Changing a nanobody against a Bacteroidota IPExxxVDY family protein

Target sequence: MHETTAMARKKLISEPLSYPDLGIIGISSQLKDYRLAYHINLTAALSLTRLDDLPVYQEKEGTLPEFPLFAYYECNRRLHFYLIGNSNHTAKLVPAYRQADYFLLTKGPFDPEHLDSLLRTIRKIEGVQLAFNVEGAKVKNLEGIMTDLELHLVGKGV

Starting nanobody (the binder): QVQLQESGGGLVQAGGSLRLSCAASAADISGYYFGWYRQAPGKERAAAAAADSDGDTWAADSVKGRFTISRDNAKNTVYLQMNSLKPEDTAVYYCAAYPEDDPIEIYWGQGTQVTVSS

The two are predicted to dock like this:
């Protein structure tokens, strides 16, 4: 009873940017997007598949740049995976993370052991210089990015 | 910021050994992920070995069994022991570090040259 009530109170005062089911891995790599997706698929046993580039509204610039997007849904774990490029020719998805060339997002039932294993697997890919966890609260415009992603994926089953 | 200074590079014959050091200053590094990276001429910088803040270590397949990363938190220093060196190990070696709970900024050293002659 007391633990449930305390959790409910914390939920009521939580910031709207809390995404407990979302994992974010920043990746520094000079690999082209399809090469990185291939190596992630091989080493992490995923099947990331390229979709149309993701348009994300950038309010400050008044622009709608598009970013590379790969997706995979693993039905056994009910876990969505999205590999998104941090750059196109003219814009950054998340400018504060200048060292990240890509983000790998996981969305679904939280399993910290699996997420840690995924991070360690990505760190071992020869063409990956750095891989690190990103706290969602530190991603400016995370709500906007996730909203645009969800809209982009309507009817695609991923 | 954290400032990183590599040392211990140089010229060595194939089959030899070197120990690289990366001294950190301006912050306690006990909560940091550390990595040794190398860049040969005309190639991309690649991870050679790394240690997380929990003490788990990793080495790339190309150096596994020959390179060992270690850390001495009391000295705020990370080491790379390189044994059985080969000419293909010739590169500029960099250390890099970031706090695992706040990876906005990645700190890099300036690099140290390792040259392995046949």
């Amino acid at each position: 009873m007391h633990e449930t009530t305390a959790m409910a109170r914390k939920k009521l005062i939580s910031e709207p940017l809390s995404y407990p089911d979302l994992g974010i891995i920043g990746i520094s790599s000079q690999l082209k997007d399809y090469r990185l997706a291939y190596h992630i698929n091989l080493t992490a046993a995923l099947s990331l598949t390229r979709l149309d580039d993701l348009p994300v509204y950038q309010e400050k610039e008044g622009t709608l740049p598009e970013f590379p997007l790969f997706a995979y849904y693993e039905c056994n774990r009910r876990l969505h995976f999205y590999l998104i490029g941090n750059s196109n020719h003219t814009a950054k998805l998340v400018p504060a993370y200048r060292q990240a060339d890509y983000f790998l997002l996981t969305k679904g039932p939280f399993d910290p052991e699996h997420l840690d294993s995924l991070l360690r697997t990505i760190r071992k890919i020869e063409g990956v210089q750095l891989a690190f966890n990103v706290e969602g609260a530190k991603v400016k415009n995370l709500e906007g990015i996730m909203t645009d992603l969800e809209l982009h994926l309507v009817g695609k089953g991923v | 910021q954290v400032q990183l200074q590599e040392s211990g590079g140089g010229l060595v014959q194939a089959g030899g050994s070197l120990r690289l050091s990366c001294a950190a200053s301006a912050a306690d590094i006990s909560g940091y992920y550390f990595g040794w990276y190398r860049q040969a001429p005309g190639k991309e910088r690649a991870a050679a070995a790394a240690a997380d803040s929990d003490g788990d270590t990793w080495a790339a397949d190309s150096v596994k069994g020959r390179f060992t990363i270690s850390r001495d938190n009391a000295k705020n220093t990370v080491y790379l022991q390189m044994n059985s060196l080969k000419p293909e190990d010739t590169a500029v070696y960099y250390c890099a570090a970031y706090p695992e709970d706040d990876p906005i900024e990645i700190y890099w050293g300036q690099g140290t040259q390792v040259t392995v002659s046949s």

The target site combines helical residues (Asp116, Leu119, Arg120, Arg123, Lys124, Lys138), strand residues (Gln129, Leu130, Ala131, Phe132, Asn133) and loop residues (Gln30, Tyr97, Val134, Glu135). Numbering is sequential along each chain, with no antibody scheme. Every structure and outcome here is a computational prediction, not a measurement. The starting nanobody, which has no reliable pose, is the current lead until a mutant surpasses it.

1. What follows from Asp52Tyr/Tyr98Leu, in the binder's CDR2 and CDR3, where neither residue has defined contacts? Result: The calculation is essentially indifferent, and the lead stays. The pose remains uncertain, so little is learned about either position.

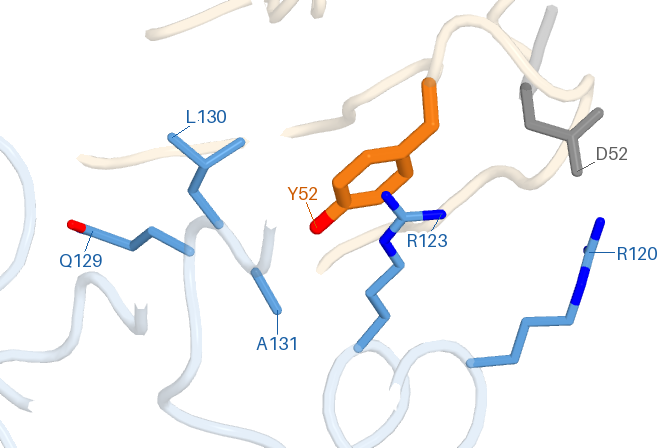
Asp52Tyr near target Arg120, Arg123 and Gln129 to Ala131, with the old side chain gray, the new one orange and target residues blue. These views use one predicted model apiece and draw its polar contacts as dashes; the discussion ignores those that don't recur across predictions.

2. How does Tyr33Asp fare in CDR1, where the tyrosine has no established partner? Result: The mutant is disfavored by the calculation. Neither design settles into a pose, so contacts cannot explain the difference.

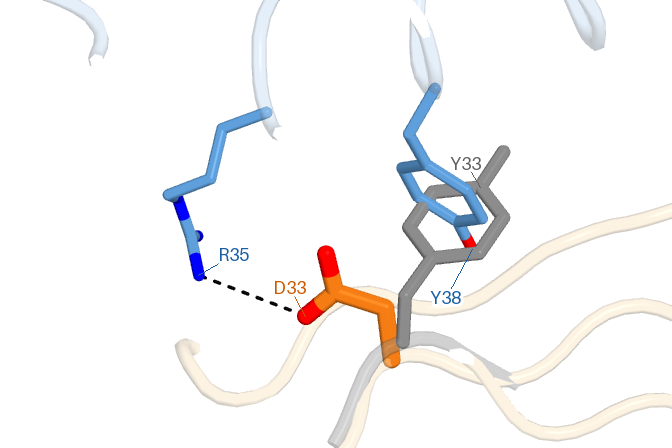
Tyr33Asp with target Arg35 and Tyr38, the old binder laid onto the new pose.

3. What does Asp52Glu do, lengthening a CDR2 acid that has no defined contacts? Result: It is predicted to stabilize the complex greatly and becomes the current lead. A pose emerges in which Glu52 packs against target Arg120 and forms salt bridges with Arg120 and Arg123. The extra methylene probably brings the carboxylate within reach of both.

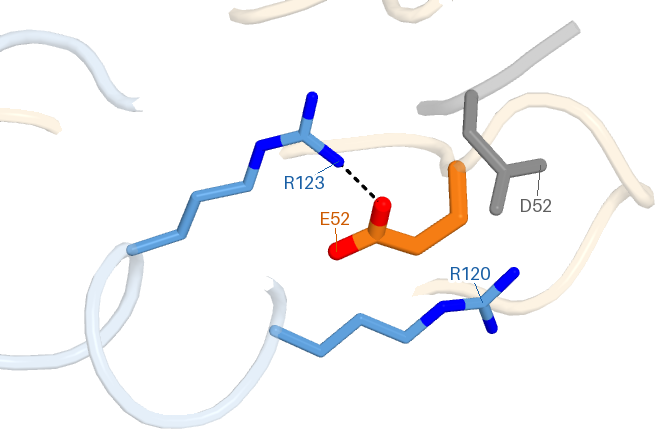
Asp52Glu with target Arg120 and Arg123.

4. Glu105, in CDR3, makes no lasting contact with the target. What happens with Glu105Trp? Result: The calculation strongly disfavors it. The tryptophan only grazes target Arg98 and Gln99, while binder Asp102 loses its packing against target Val134. The bulky ring may disturb the loop while gaining little.

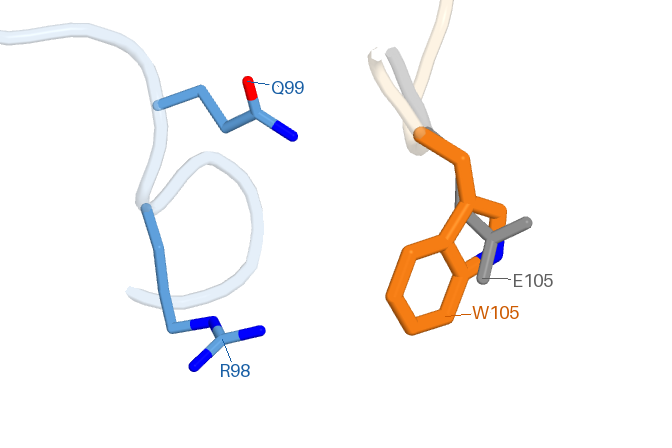
Glu105Trp with target Arg98 and Gln99.

5. Trp58, in CDR2, lies against target Arg123 and Lys124. What is the effect of Trp58Arg? Result: A large destabilization is predicted, and the pose becomes unreliable. An aromatic face suits these long cationic side chains, whereas another positive charge would probably repel them.

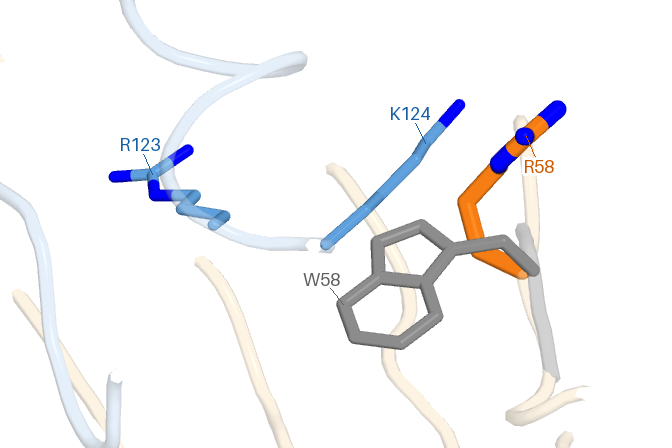
Trp58Arg with target Arg123 and Lys124, the mutant laid onto the earlier pose.

6. How does the combination Trp58Arg/Glu105Trp behave, replacing the ring on target Arg123 and Lys124 along with the unengaged glutamate? Result: It is strongly disfavored by the calculation and has no dependable pose. Each change is costly alone, and neither compensates for the other.

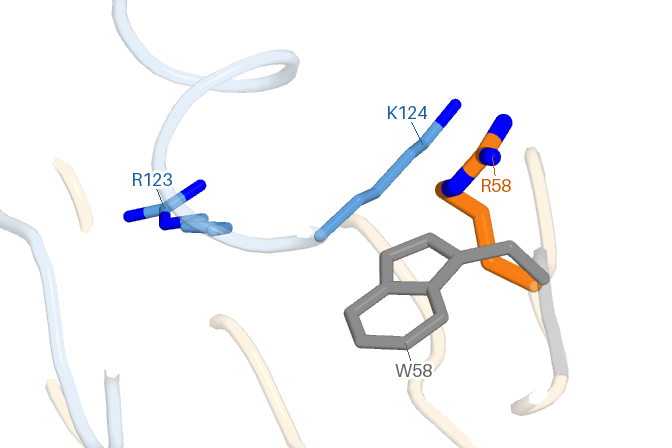
Trp58Arg with target Arg123 and Lys124, the double mutant laid onto the earlier pose.

7. Binder Tyr33 packs against target Arg123, and Glu52 bridges Arg120 and Arg123. What does Tyr33Phe/Glu52Asp give? Result: The complex is predicted to be greatly destabilized, with no settled pose. Mutant 3 points to the shortened acid as the likely cause, although this pair does not separate the changes.

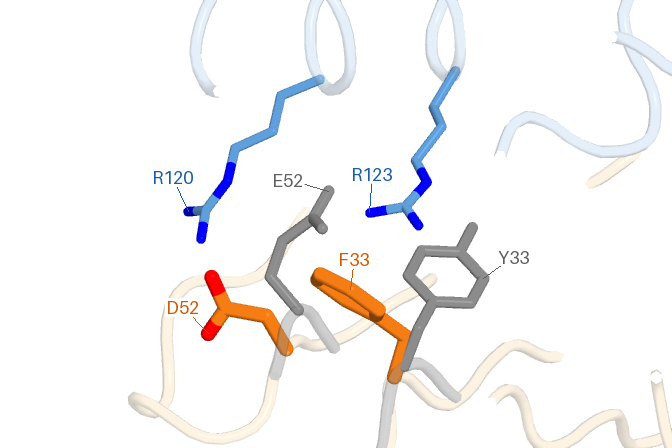
Tyr33Phe/Glu52Asp with target Arg120 and Arg123, the mutant laid onto the earlier pose.

8. Glu100, in CDR3, forms a salt bridge with target Arg123 but sits near the like-charged Asp116. What comes of Glu100Asp? Result: The calculation strongly favors it, making it the current lead. Asp100 keeps the bridge, still near Asp116, and adds packing against target Leu119 and a backbone-to-backbone hydrogen bond with Asn133. Binder Tyr98 gains packing against target Leu130, while binder Asp102 and Ile104 lose theirs against Val134 and Tyr97, respectively. The shorter side chain seems to let the loop lie closer to the target strand.

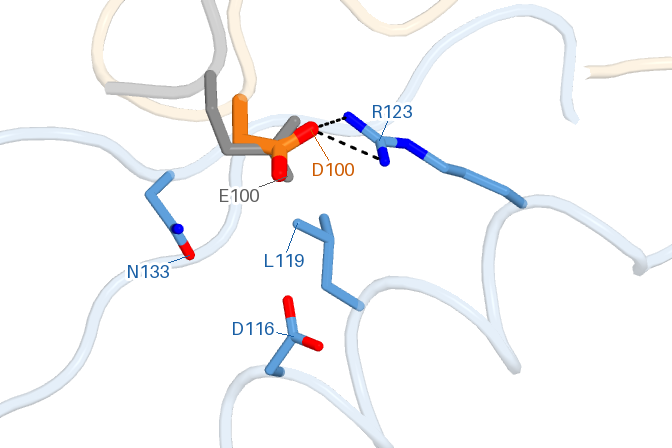
Glu100Asp with target Asp116, Leu119, Arg123 and Asn133.

9. Tyr98, in CDR3, rests on target Leu130 and Phe132 and hydrogen-bonds to the Ala131 backbone. How does Tyr98Glu compare? Result: It is predicted to destabilize the complex severely, leaving no reliable pose. A carboxylate is probably a poor substitute for a ring on this nonpolar patch.

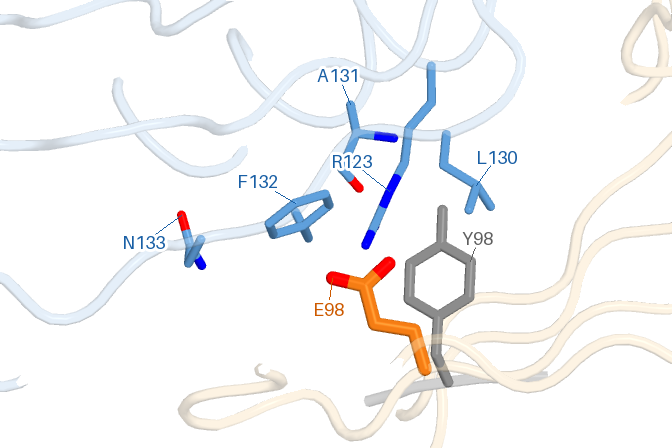
Tyr98Glu with target Arg123 and Leu130 to Asn133.

10. What about Tyr98Ile/Asp100Glu, which replaces that same ring and the acid touching target Leu119, Arg123 and Asn133? Result: This pair is heavily disfavored by the calculation. Ile98 retains only Phe132 and Glu100 only the Arg123 bridge. Binder Asp101 and Asp102 lose their hydrogen bonds to target Asn133, and Asp102 its bond to Tyr97. New packing by binder Ile104 and Ile106 does not compensate. Both changes may help unseat the loop.

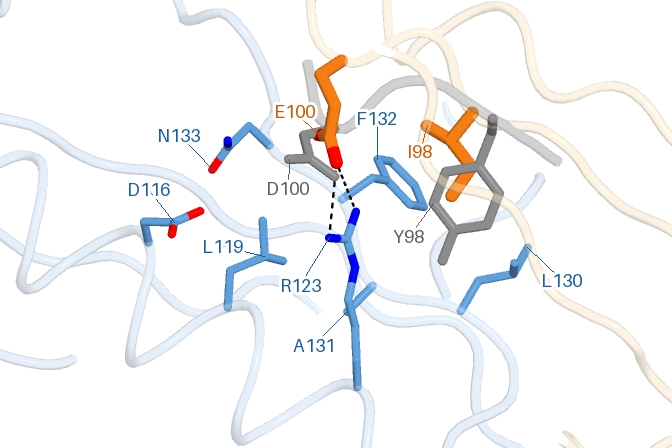
Tyr98Ile/Asp100Glu with target Asp116, Leu119, Arg123 and Leu130 to Asn133.

11. What does Tyr33Val do in place of the ring against target Arg123? Result: The predicted effect is a large destabilization. Valine scarcely reaches Arg123. Binder Glu52 and Tyr98 gain contacts with that arginine, but Tyr98 lets go of target Ala131 and Phe132, and Asp100 of Leu119. Neighbors apparently rearrange around the gap at the expense of their own contacts.

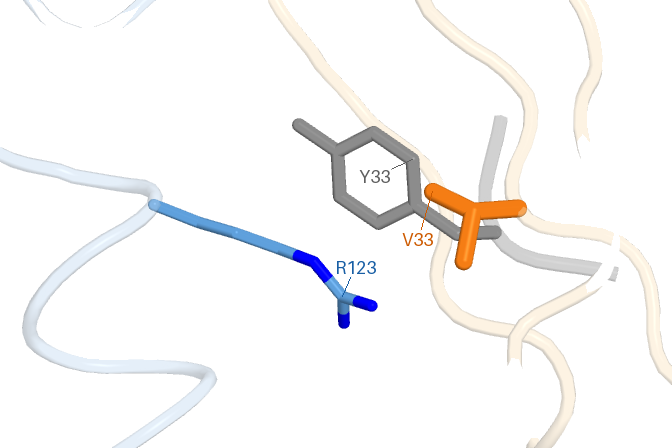
Tyr33Val with target Arg123.

12. And what does Tyr33Trp do at the same contact with target Arg123? Result: The calculation disfavors it by a wide margin. Trp33 still packs against the arginine, but binder Trp58 no longer does, and Asp100 loses target Leu119. The larger ring probably crowds its neighbors.

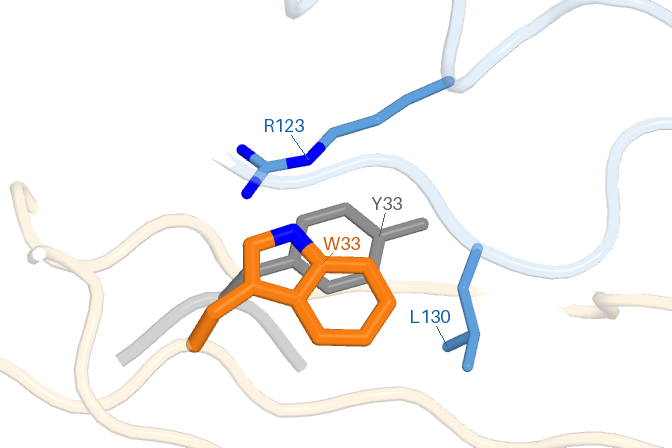
Tyr33Trp with target Arg123 and Leu130.

13. Tyr33 touches target Arg123, while Ile104 in CDR3 has no persistent partner. How does Tyr33Phe/Ile104Arg fare? Result: It is favored by the calculation and becomes the current lead. Phe33 keeps the packing, Arg104 finds no steady contact, and binder Asp102 loses a hydrogen bond to the target's Glu135 backbone. These contacts do not explain the gain, and neither change can be credited alone. The tyrosine hydroxyl does appear dispensable.

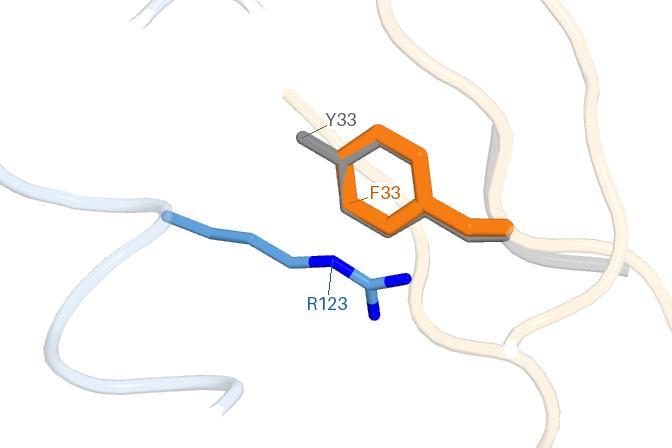
Tyr33Phe with target Arg123.

14. Ile106, in CDR3, packs against target Leu130. What is the effect of Ile106Val? Result: Predicted stability is about unchanged, and the lead keeps its isoleucine. Valine makes the same contact, suggesting that either branched nonpolar side chain suffices.

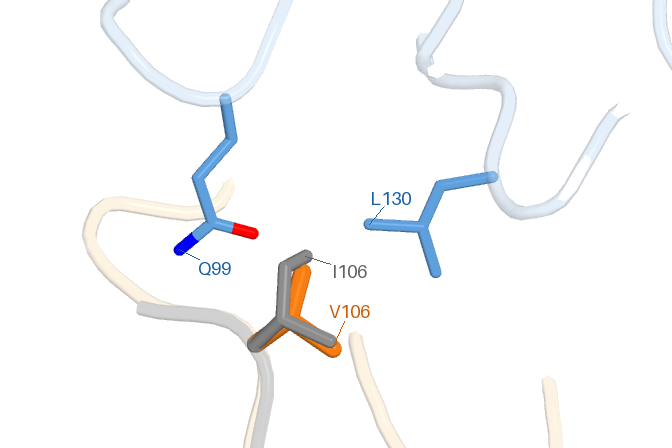
Ile106Val with target Gln99 and Leu130.

15. How does Tyr98Ile behave alone, replacing the residue that spans target Leu130, Ala131 and Phe132? Result: It is predicted to destabilize the complex greatly. Isoleucine merely brushes all three, and binder Asp100 loses target Leu119 and its Arg123 salt bridge, despite new packing by binder Tyr37, Pro103 and Arg104. Hydrophobicity alone seems insufficient without tyrosine's reach, flat ring and hydroxyl.

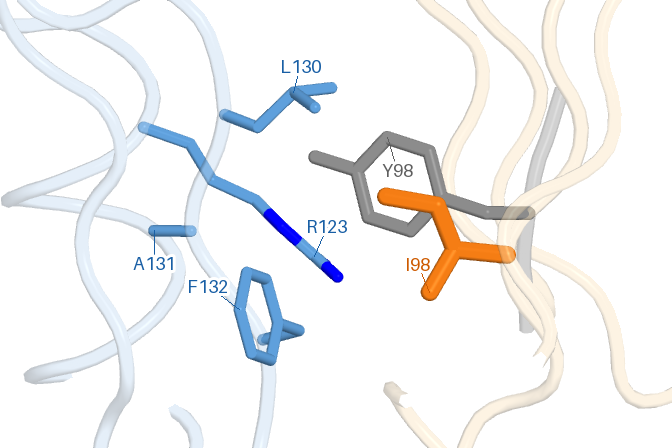
Tyr98Ile with target Arg123 and Leu130 to Phe132.

16. Binder Phe33 lies against target Arg123. What does Phe33Leu give? Result: The calculation disfavors the change. Leucine still packs against the arginine, but binder Tyr98 loses target Phe132, even as Asp102 gains contacts with Val134 and Glu135. A flat ring may suit the guanidinium group better and help position CDR3.

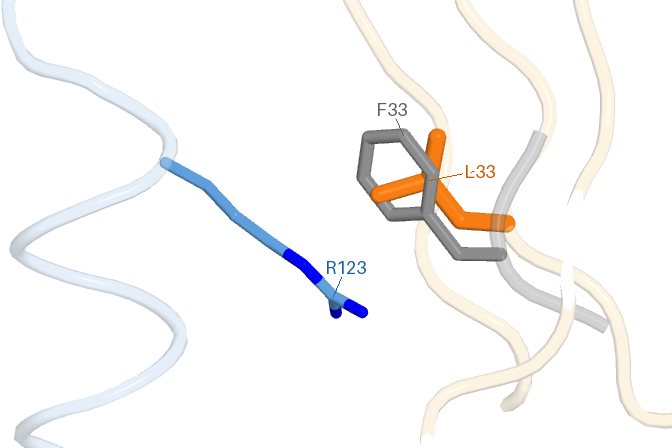
Phe33Leu with target Arg123.

The best design is mutant 13, which carries Tyr33Phe/Asp52Glu/Glu100Asp/Ile104Arg. It is strongly favored over the start, and its predicted interface is well defined.

Final sequence: QVQLQESGGGLVQAGGSLRLSCAASAADISGYFFGWYRQAPGKERAAAAAAESDGDTWAADSVKGRFTISRDNAKNTVYLQMNSLKPEDTAVYYCAAYPDDDPREIYWGQGTQVTVSS

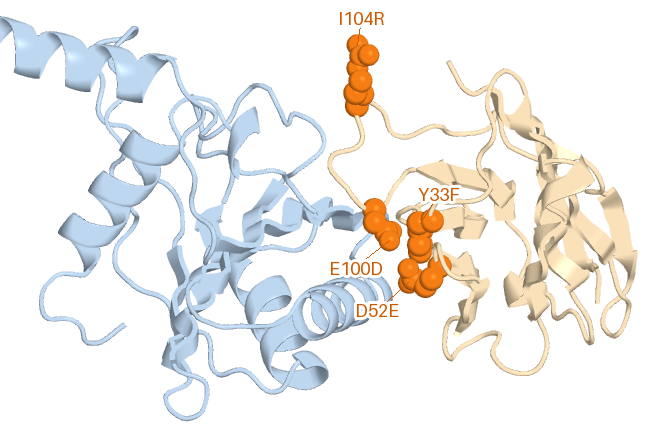
The whole final complex, with the target pale blue, the binder pale orange and side chains that differ from the start as orange spheres.

On the target's basic helix, the predictions favor acids and aromatic rings together. Target Arg123 takes salt bridges from binder Glu52 and Asp100, with Phe33 and Trp58 packed against it, while binder Asp54 and Asp56 pair with target Arg120. Length matters as well as charge: glutamate is preferred at 52 and aspartate at 100.

Along the target strand, the predictions favor nonpolar cover and hydrogen bonds. Binder Tyr98 spans Leu130 to Phe132, with Ile106 (or valine) and Trp108 on Leu130 and Pro103 on Phe132. Binder Asp100, Asp101 and Asp102 hydrogen-bond to target Asn133, and Asp102 also reaches Tyr97 and Lys138. Framework Tyr37, Glu44 and Arg45 add contacts around target Gln129 and Gln30. Of these supporting positions, only 100 and 106 are tested.

The predictions argue against arginine at binder position 58, tryptophan at 105, glutamate or isoleucine at 98, and an aliphatic residue or oversized ring at 33.